User: My target is the DUF3263 domain-containing protein from Micrococcaceae, possibly just one domain of it, and my binder is an antibody Fv.

Target sequence: MGAQAGELDEQQRAILDLEKRRFKYQGAKERAIGAQLGMPVTEYYQRLNALLDTEAAWAAEPVLVRRLRELRDS

Starting design: VH: EVKLLESGGGLVKPGGSLKLSCTASGIDFSKYDFSWVRQIPEKRLEWVASIGVDGSATYPDSVAGRFTISRDNVRNILYLQMSSLRSEDTALYYCARGFRLKYWGQGTLVTVSS VL: DIVMTQAAFSNPVTLGTSASISCRSTKSLLDSEGDTWLYWYLQKPGQSPQLLIYQASKRASGVPNRFSSSGSGTDFTLRISRVEAEDVGVYYCAQAFDRHRTFGGGTKLEIK

Structure prediction before any mutation:
């Protein structure tokens, strides 16, 4: 859920930015989630999953969102 | 085994309303996108609504403002509320799961006629 | 919206021979990461559509390898080697590049 239709809030932008990064292994990603977003890993993925459905995320990062939504449906 | 079953179709006059349902079994309903796709007999398929995991909906211009897709994640039911129906809305309406549209129901027929 | 175009009929084919079904889009379906968002569905007589190919080249679970898909960013071909009687039906291409999904008009495959 975003604060306004068509726009990402600061945390949503940060989540998408982190998803665009390449990590060598999952542990590095989890440390980055904690360090950069200050949230538990389970909360991170819950928020990411909801974010993928938003118009704002699609408009901002169509390639990433399309790929992640396809993977979610596998 | 994934099963989708549509219901609620029927005969309705132009300008009328109708609510379709799609029950889902064999899946974790709350994890997936769902869509409604319609087919005029022996003609093309037309996507008419999608709903995401968080309940965000998308529609083509042809039905925007007239159709509303919704989901009940407790009862595992997908809905399509149709209003201001027109003769060109006459079609077989399918529900389908996911971004790939991998699983489809059998369809429910909506006829809009005077 | 992206328009997907197909011929309404293929030439009737003899069982055991190959068939090709063409699809064209008004916009490239290739994204900047190299994925192509074209999908193929088969609707057999009296049945619901079933997924054959996703992301232009990936076969859905249970689809025989005699089905394959090729093409550029706007021009696509579904090939069916060794056509069987069960392959009769209407083949639809579709795009998922856009949020507003669109389907081709369908191509009917007939056996001689």

How does this design sit on the target?

Reply: The prediction doesn't settle on a reliable placement for it. All structures here, and all verdicts on whether binding rises, falls or holds, are computed rather than measured. Residues are numbered sequentially along each chain, not by an antibody scheme.

User: Heavy G98 is in CDR-H3, with no contacts that can be assigned. Is there any binding benefit from G98E?

Reply: None; it's a predicted liability. This variant also lacks a dependable pose, so contacts can't explain the result. The starting design remains the parent sequence.

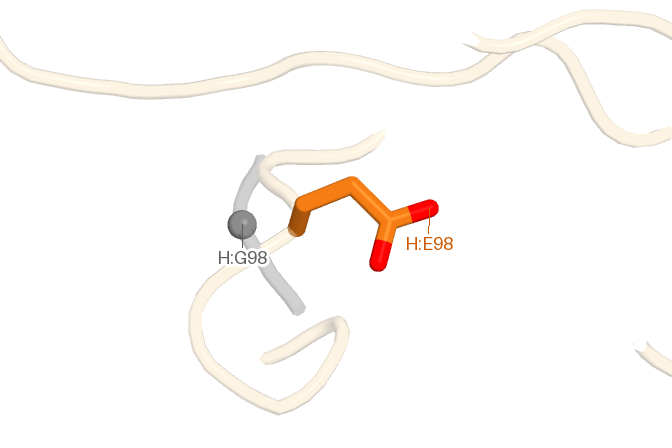
Heavy G98E, with the old binder laid onto the new pose, the old side chain gray and the new one orange; target residues, blue in close-ups, are too distant to be drawn. Throughout, dashed lines are the polar contacts of just the one model drawn; the text counts only contacts that most of the models share.

User: Heavy D33, in CDR-H1, likewise has no known partners. Estimate whether D33E improves, impairs, or maintains binding.

Reply: It likely improves it, by a large predicted margin. The Fv now takes a defined position, with heavy E33 forming salt bridges to target R69 and R72, despite lying near the negative charge of target D53. Glutamate is one methylene longer than aspartate, and that reach probably lets the same charge meet both helical arginines. D33E joins the parent sequence.

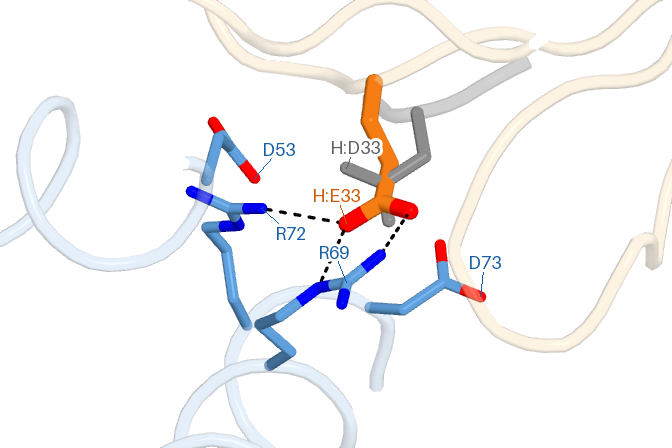
Heavy D33E with target D53, R69, R72 and D73.

User: Heavy D54, in CDR-H2, rests against target A50, close to the similarly charged target D53. Is binding impaired by D54E?

Reply: Not at all; it's predicted to be enhanced. E54 keeps the A50 contact and no longer crowds D53, although light R101 now approaches target R69, another like-charge pairing. The longer side chain may ease repulsion by carrying its carboxylate away. This mutation is kept too.

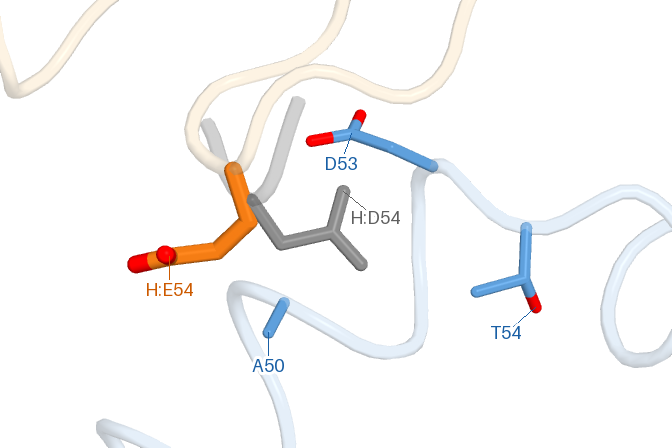
Heavy D54E with target A50, D53 and T54.

User: Heavy G52 in CDR-H2 only grazes target D53. Heavy R100 in CDR-H3 lies against target E70, D73 and S74, with a salt bridge to E70 and a backbone hydrogen bond to D73. Any benefit from G52A with R100F?

Reply: None. Predicted binding is far worse, and the Fv can no longer be placed reliably. There may be no room for a methyl at 52, or a rigid ring may fit poorly at 100, but this variant can't separate the two. Neither is kept.

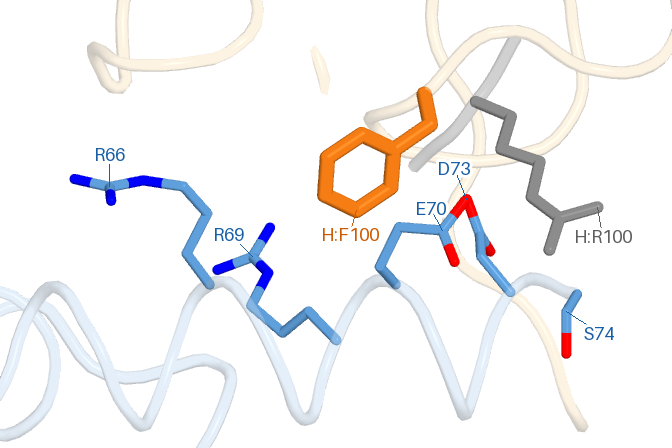
Heavy R100F with target R66, R69, E70, D73 and S74.

User: Estimate whether heavy R100K alone, replacing that same partner of target E70, improves, impairs, or maintains binding.

Reply: It's expected to maintain it. K100 still touches target E70 and D73 and hydrogen-bonds to D73, but loses the salt bridge and the S74 contact. Light Q55 gains a hydrogen bond to E70, which may compensate. The parent sequence keeps arginine.

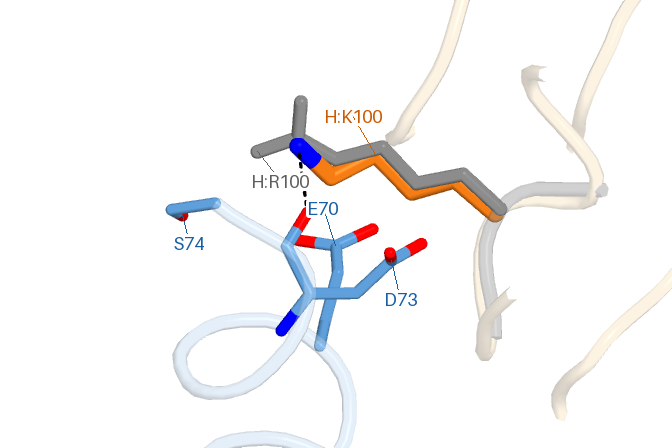
Heavy R100K with target E70, D73 and S74.

User: Heavy R97, in CDR-H3, forms a salt bridge with target D73. Is binding impaired by R97N?

Reply: No, it's preserved in the prediction. N97 makes no consistent target contact and heavy R100 leaves target S74, while heavy Y32 settles against D73. The bridge seems dispensable, perhaps because other residues also hold D73. The parent sequence stands.

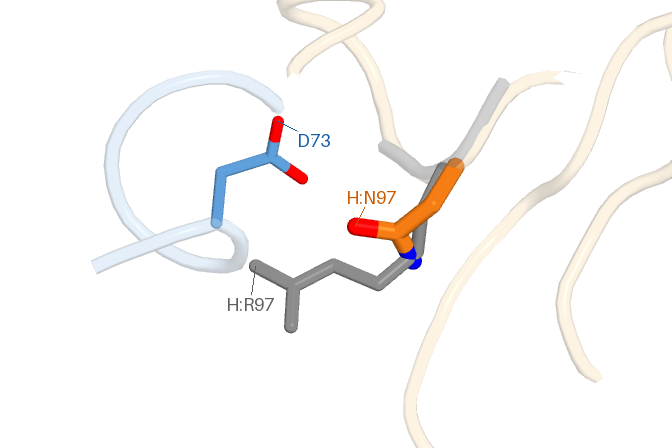
Heavy R97N with target D73.

User: Light F97, in CDR-L3, leans on target R66 and hydrogen-bonds to it through the backbone. Any benefit from F97Y?

Reply: No predicted benefit, and no harm. Y97 makes both interactions, and its added hydroxyl apparently finds nothing useful to do. It isn't adopted.

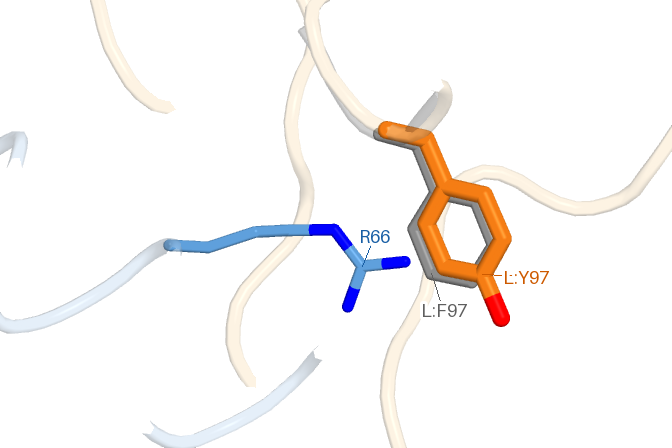
Light F97Y with target R66.

User: Heavy F99, in CDR-H3, lies across target R66, R69 and E70, and its backbone bonds to target D73. What's your estimate for F99N: improved, impaired, or maintained?

Reply: Likely impaired, by the prediction. N99 hydrogen-bonds to R69 and E70, touches D73 and keeps the backbone bond. However, the ring's packing is gone, and light Y54 loses contact with E70. Charged side chains have hydrocarbon stems, and covering them with a ring is probably worth more here than hydrogen bonds that compete with water. F99 stays.

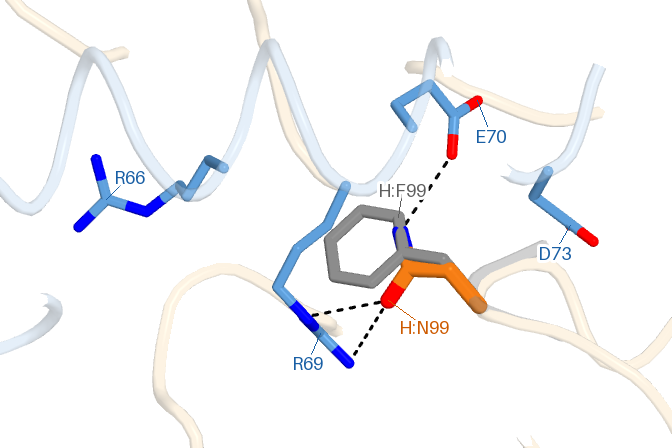
Heavy F99N with target R66, R69, E70 and D73.

User: In CDR-H3, heavy R100 spans target E70, D73 and S74, while heavy L101 just brushes D73. Is binding impaired by R100Y with L101I?

Reply: Yes, it's predicted to be impaired. Y100 touches E70 and D73 without the salt bridge or backbone bond, and I101 has no lasting contact. Elsewhere, light D31 loses a salt bridge to target R66, and heavy F99 trades target E70 for W58, among other shifts. The ring or the branched isoleucine may reposition the loop, though neither can be blamed alone. Both are dropped.

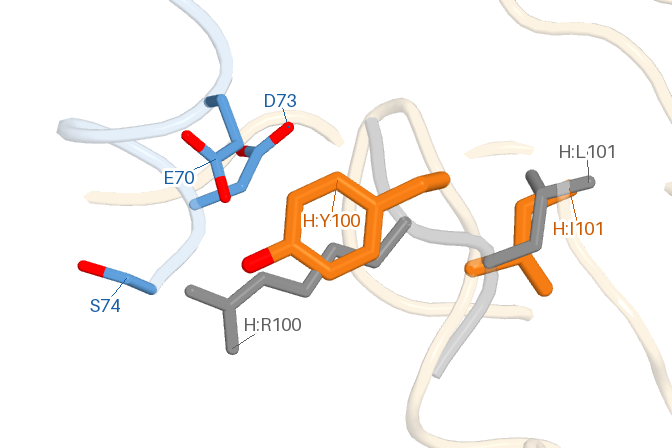
Heavy R100Y and L101I with target E70, D73 and S74.

User: Any benefit from heavy R100L, which removes the charge facing target E70?

Reply: Neither benefit nor harm is predicted. L100 keeps contact with target E70, D73 and S74, along with the backbone bond. Light Q55 again hydrogen-bonds to E70, and light R101 is no longer close to target R69. Together with R100K, this suggests that fit and backbone geometry matter more here than charge. The parent sequence is unchanged.

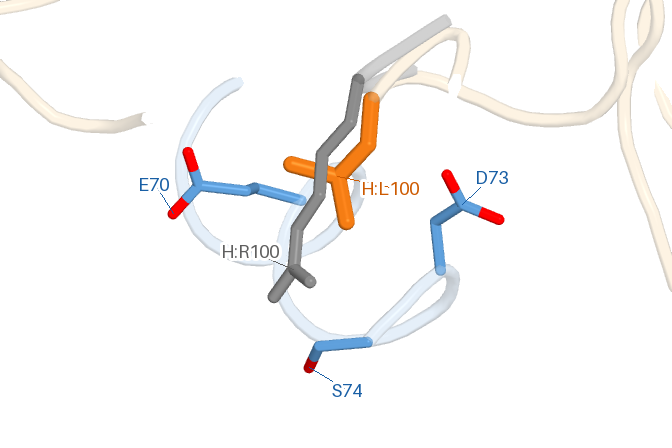
Heavy R100L with target E70, D73 and S74.

User: In CDR-H2, heavy V53 touches target N49 and makes a backbone hydrogen bond to target D53, while heavy E54 sits on target A50. Estimate the effect of V53L with E54G.

Reply: The pair is expected to improve binding. L53 keeps valine's interactions and also reaches target R72. G54 only skims A50 and D53, and heavy S56 gains contact with target T54. Broader hydrophobic contact and one less acid near D53 could both help, but their shares are unknown. Both mutations enter the parent sequence.

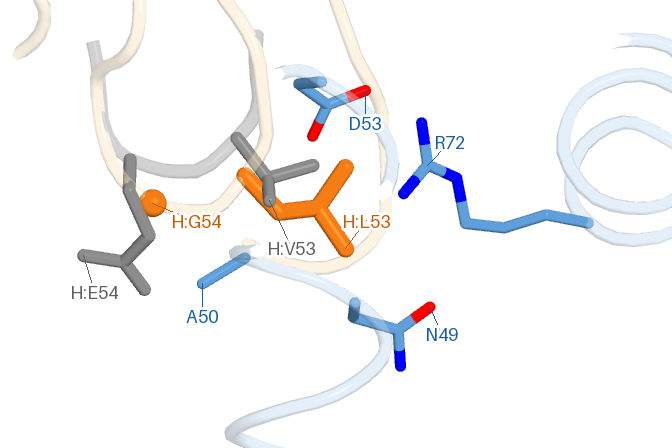
Heavy V53L and E54G with target N49, A50, D53 and R72.

User: Heavy Y32, in CDR-H1, scarcely reaches target D73. Is binding impaired by Y32W?

Reply: No, modelled binding holds. The larger ring presses against D73, but heavy R97 loses its salt bridge there, heavy F99 loses its packing there, and heavy E33 comes near that negative charge. Gains and losses seem to cancel, so Y32 stays.

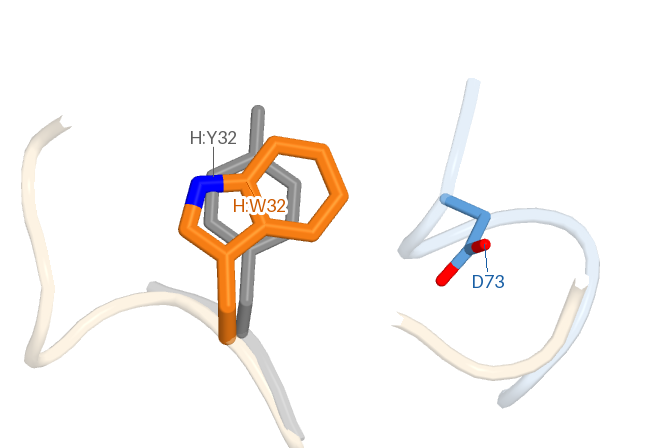
Heavy Y32W with target D73.

User: Light H100, in CDR-L3, has no persistent contact with the target. Any benefit from H100K?

Reply: No benefit and no harm are expected. Lysine doesn't engage the target either, which is probably why its charge matters little. It isn't carried forward.

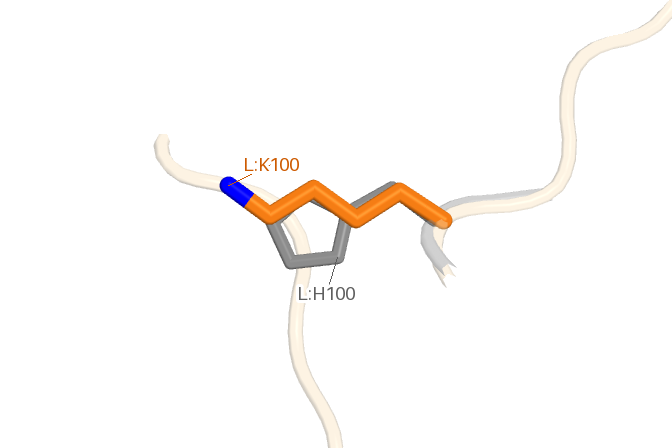
Light H100K, with no target residue near enough to draw.

User: Heavy D28, in CDR-H1, has no regular target partner, and heavy Y32 is at the edge of target D73. Does D28N with Y32W improve, impair, or maintain binding?

Reply: It likely maintains it, as computed. N28 stays unengaged, and W32 again meets D73 while the heavy R97 bridge is lost. Since Y32W alone is also neutral, removing the charge at 28 appears to add nothing. Neither is adopted.

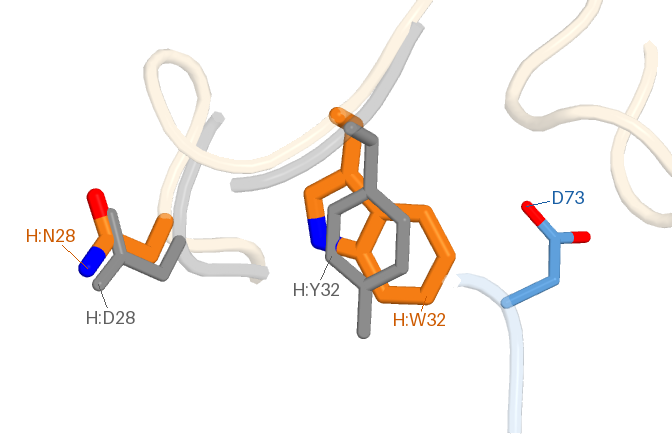
Heavy Y32W and D28N with target D73.

User: Light Y54, a framework residue, contacts target E70, and light F97 contacts target R66. Is binding impaired by Y54I with F97L?

Reply: No, it's predicted to be preserved. I54 hardly reaches E70 and light D31 leaves target V63, but L97 keeps both the packing and the backbone bond with R66. Neither aromatic ring seems essential. The parent sequence stays as it is.

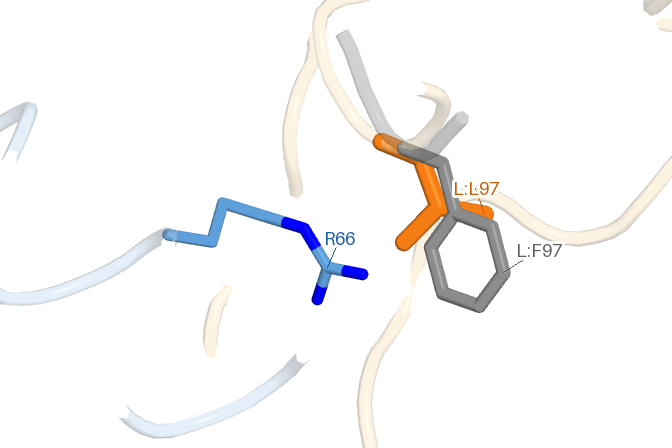
Light F97L with target R66.

User: Light R99, in CDR-L3, hydrogen-bonds to the backbone of target D53 and lies along target E55 and W58. Any benefit from R99I together with light F97Y, beside target R66?

Reply: No gain and no loss in the prediction. Y97 holds R66 as before, and I99 retains E55 and W58 without the hydrogen bond. Heavy S56 now bonds to the D53 backbone, and heavy T58 and F99 reach E55 and W58 respectively. These contacts may offset the lost bond and the heavy R97 salt bridge, which also goes. Neither mutation is kept.

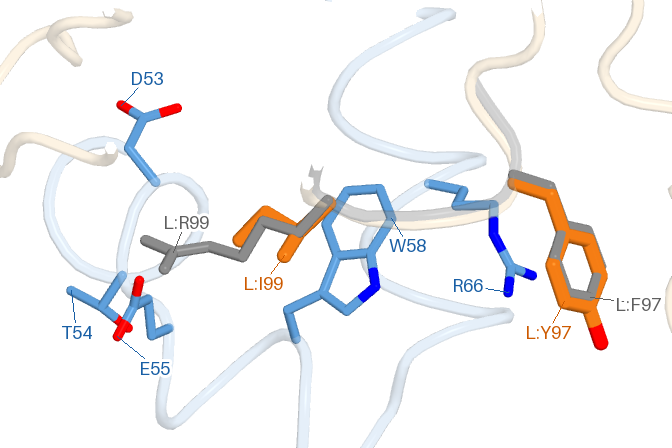
Light R99I and F97Y with target D53, T54, E55, W58 and R66.

User: Which design comes out best overall?

Reply: The one carrying heavy D33E, V53L and D54G, the last reached by way of E54. Its modelled interface is confident, and its predicted binding is far better than that of the starting design.

Final design: VH: EVKLLESGGGLVKPGGSLKLSCTASGIDFSKYEFSWVRQIPEKRLEWVASIGLGGSATYPDSVAGRFTISRDNVRNILYLQMSSLRSEDTALYYCARGFRLKYWGQGTLVTVSS VL: DIVMTQAAFSNPVTLGTSASISCRSTKSLLDSEGDTWLYWYLQKPGQSPQLLIYQASKRASGVPNRFSSSGSGTDFTLRISRVEAEDVGVYYCAQAFDRHRTFGGGTKLEIK

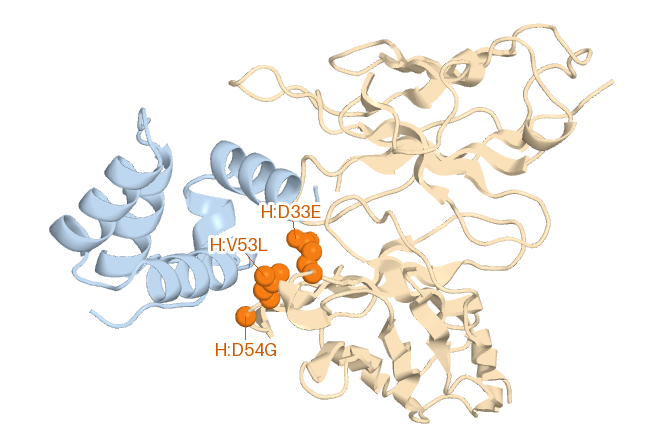
The final complex, with the target pale blue, the binder pale orange and side chains that differ from the start as orange spheres.

User: What does this target want from a binder?

Reply: The predictions favor glutamate at heavy 33, long enough to bridge target R69 and R72, and a ring at heavy 99 to cover target R69 and E70. In CDR-H2, they favor heavy L53 paired with G54, with the leucine against target N49 and R72.

Heavy 100 accepts arginine, lysine or leucine, all of which keep the backbone bond to target D73. Light W37 covers target R66, R67 and E70, though no variant tests it. Light 97 holds R66 with phenylalanine, tyrosine or leucine, and light 99 meets target E55 and W58 with arginine or isoleucine.

On the heavy chain, the predictions disfavor aspartate at 33 or 54, a small polar residue in place of F99, and G98E in the starting design. They also disfavor both variants with a ring at heavy 100, though the accompanying G52A or L101I could be responsible.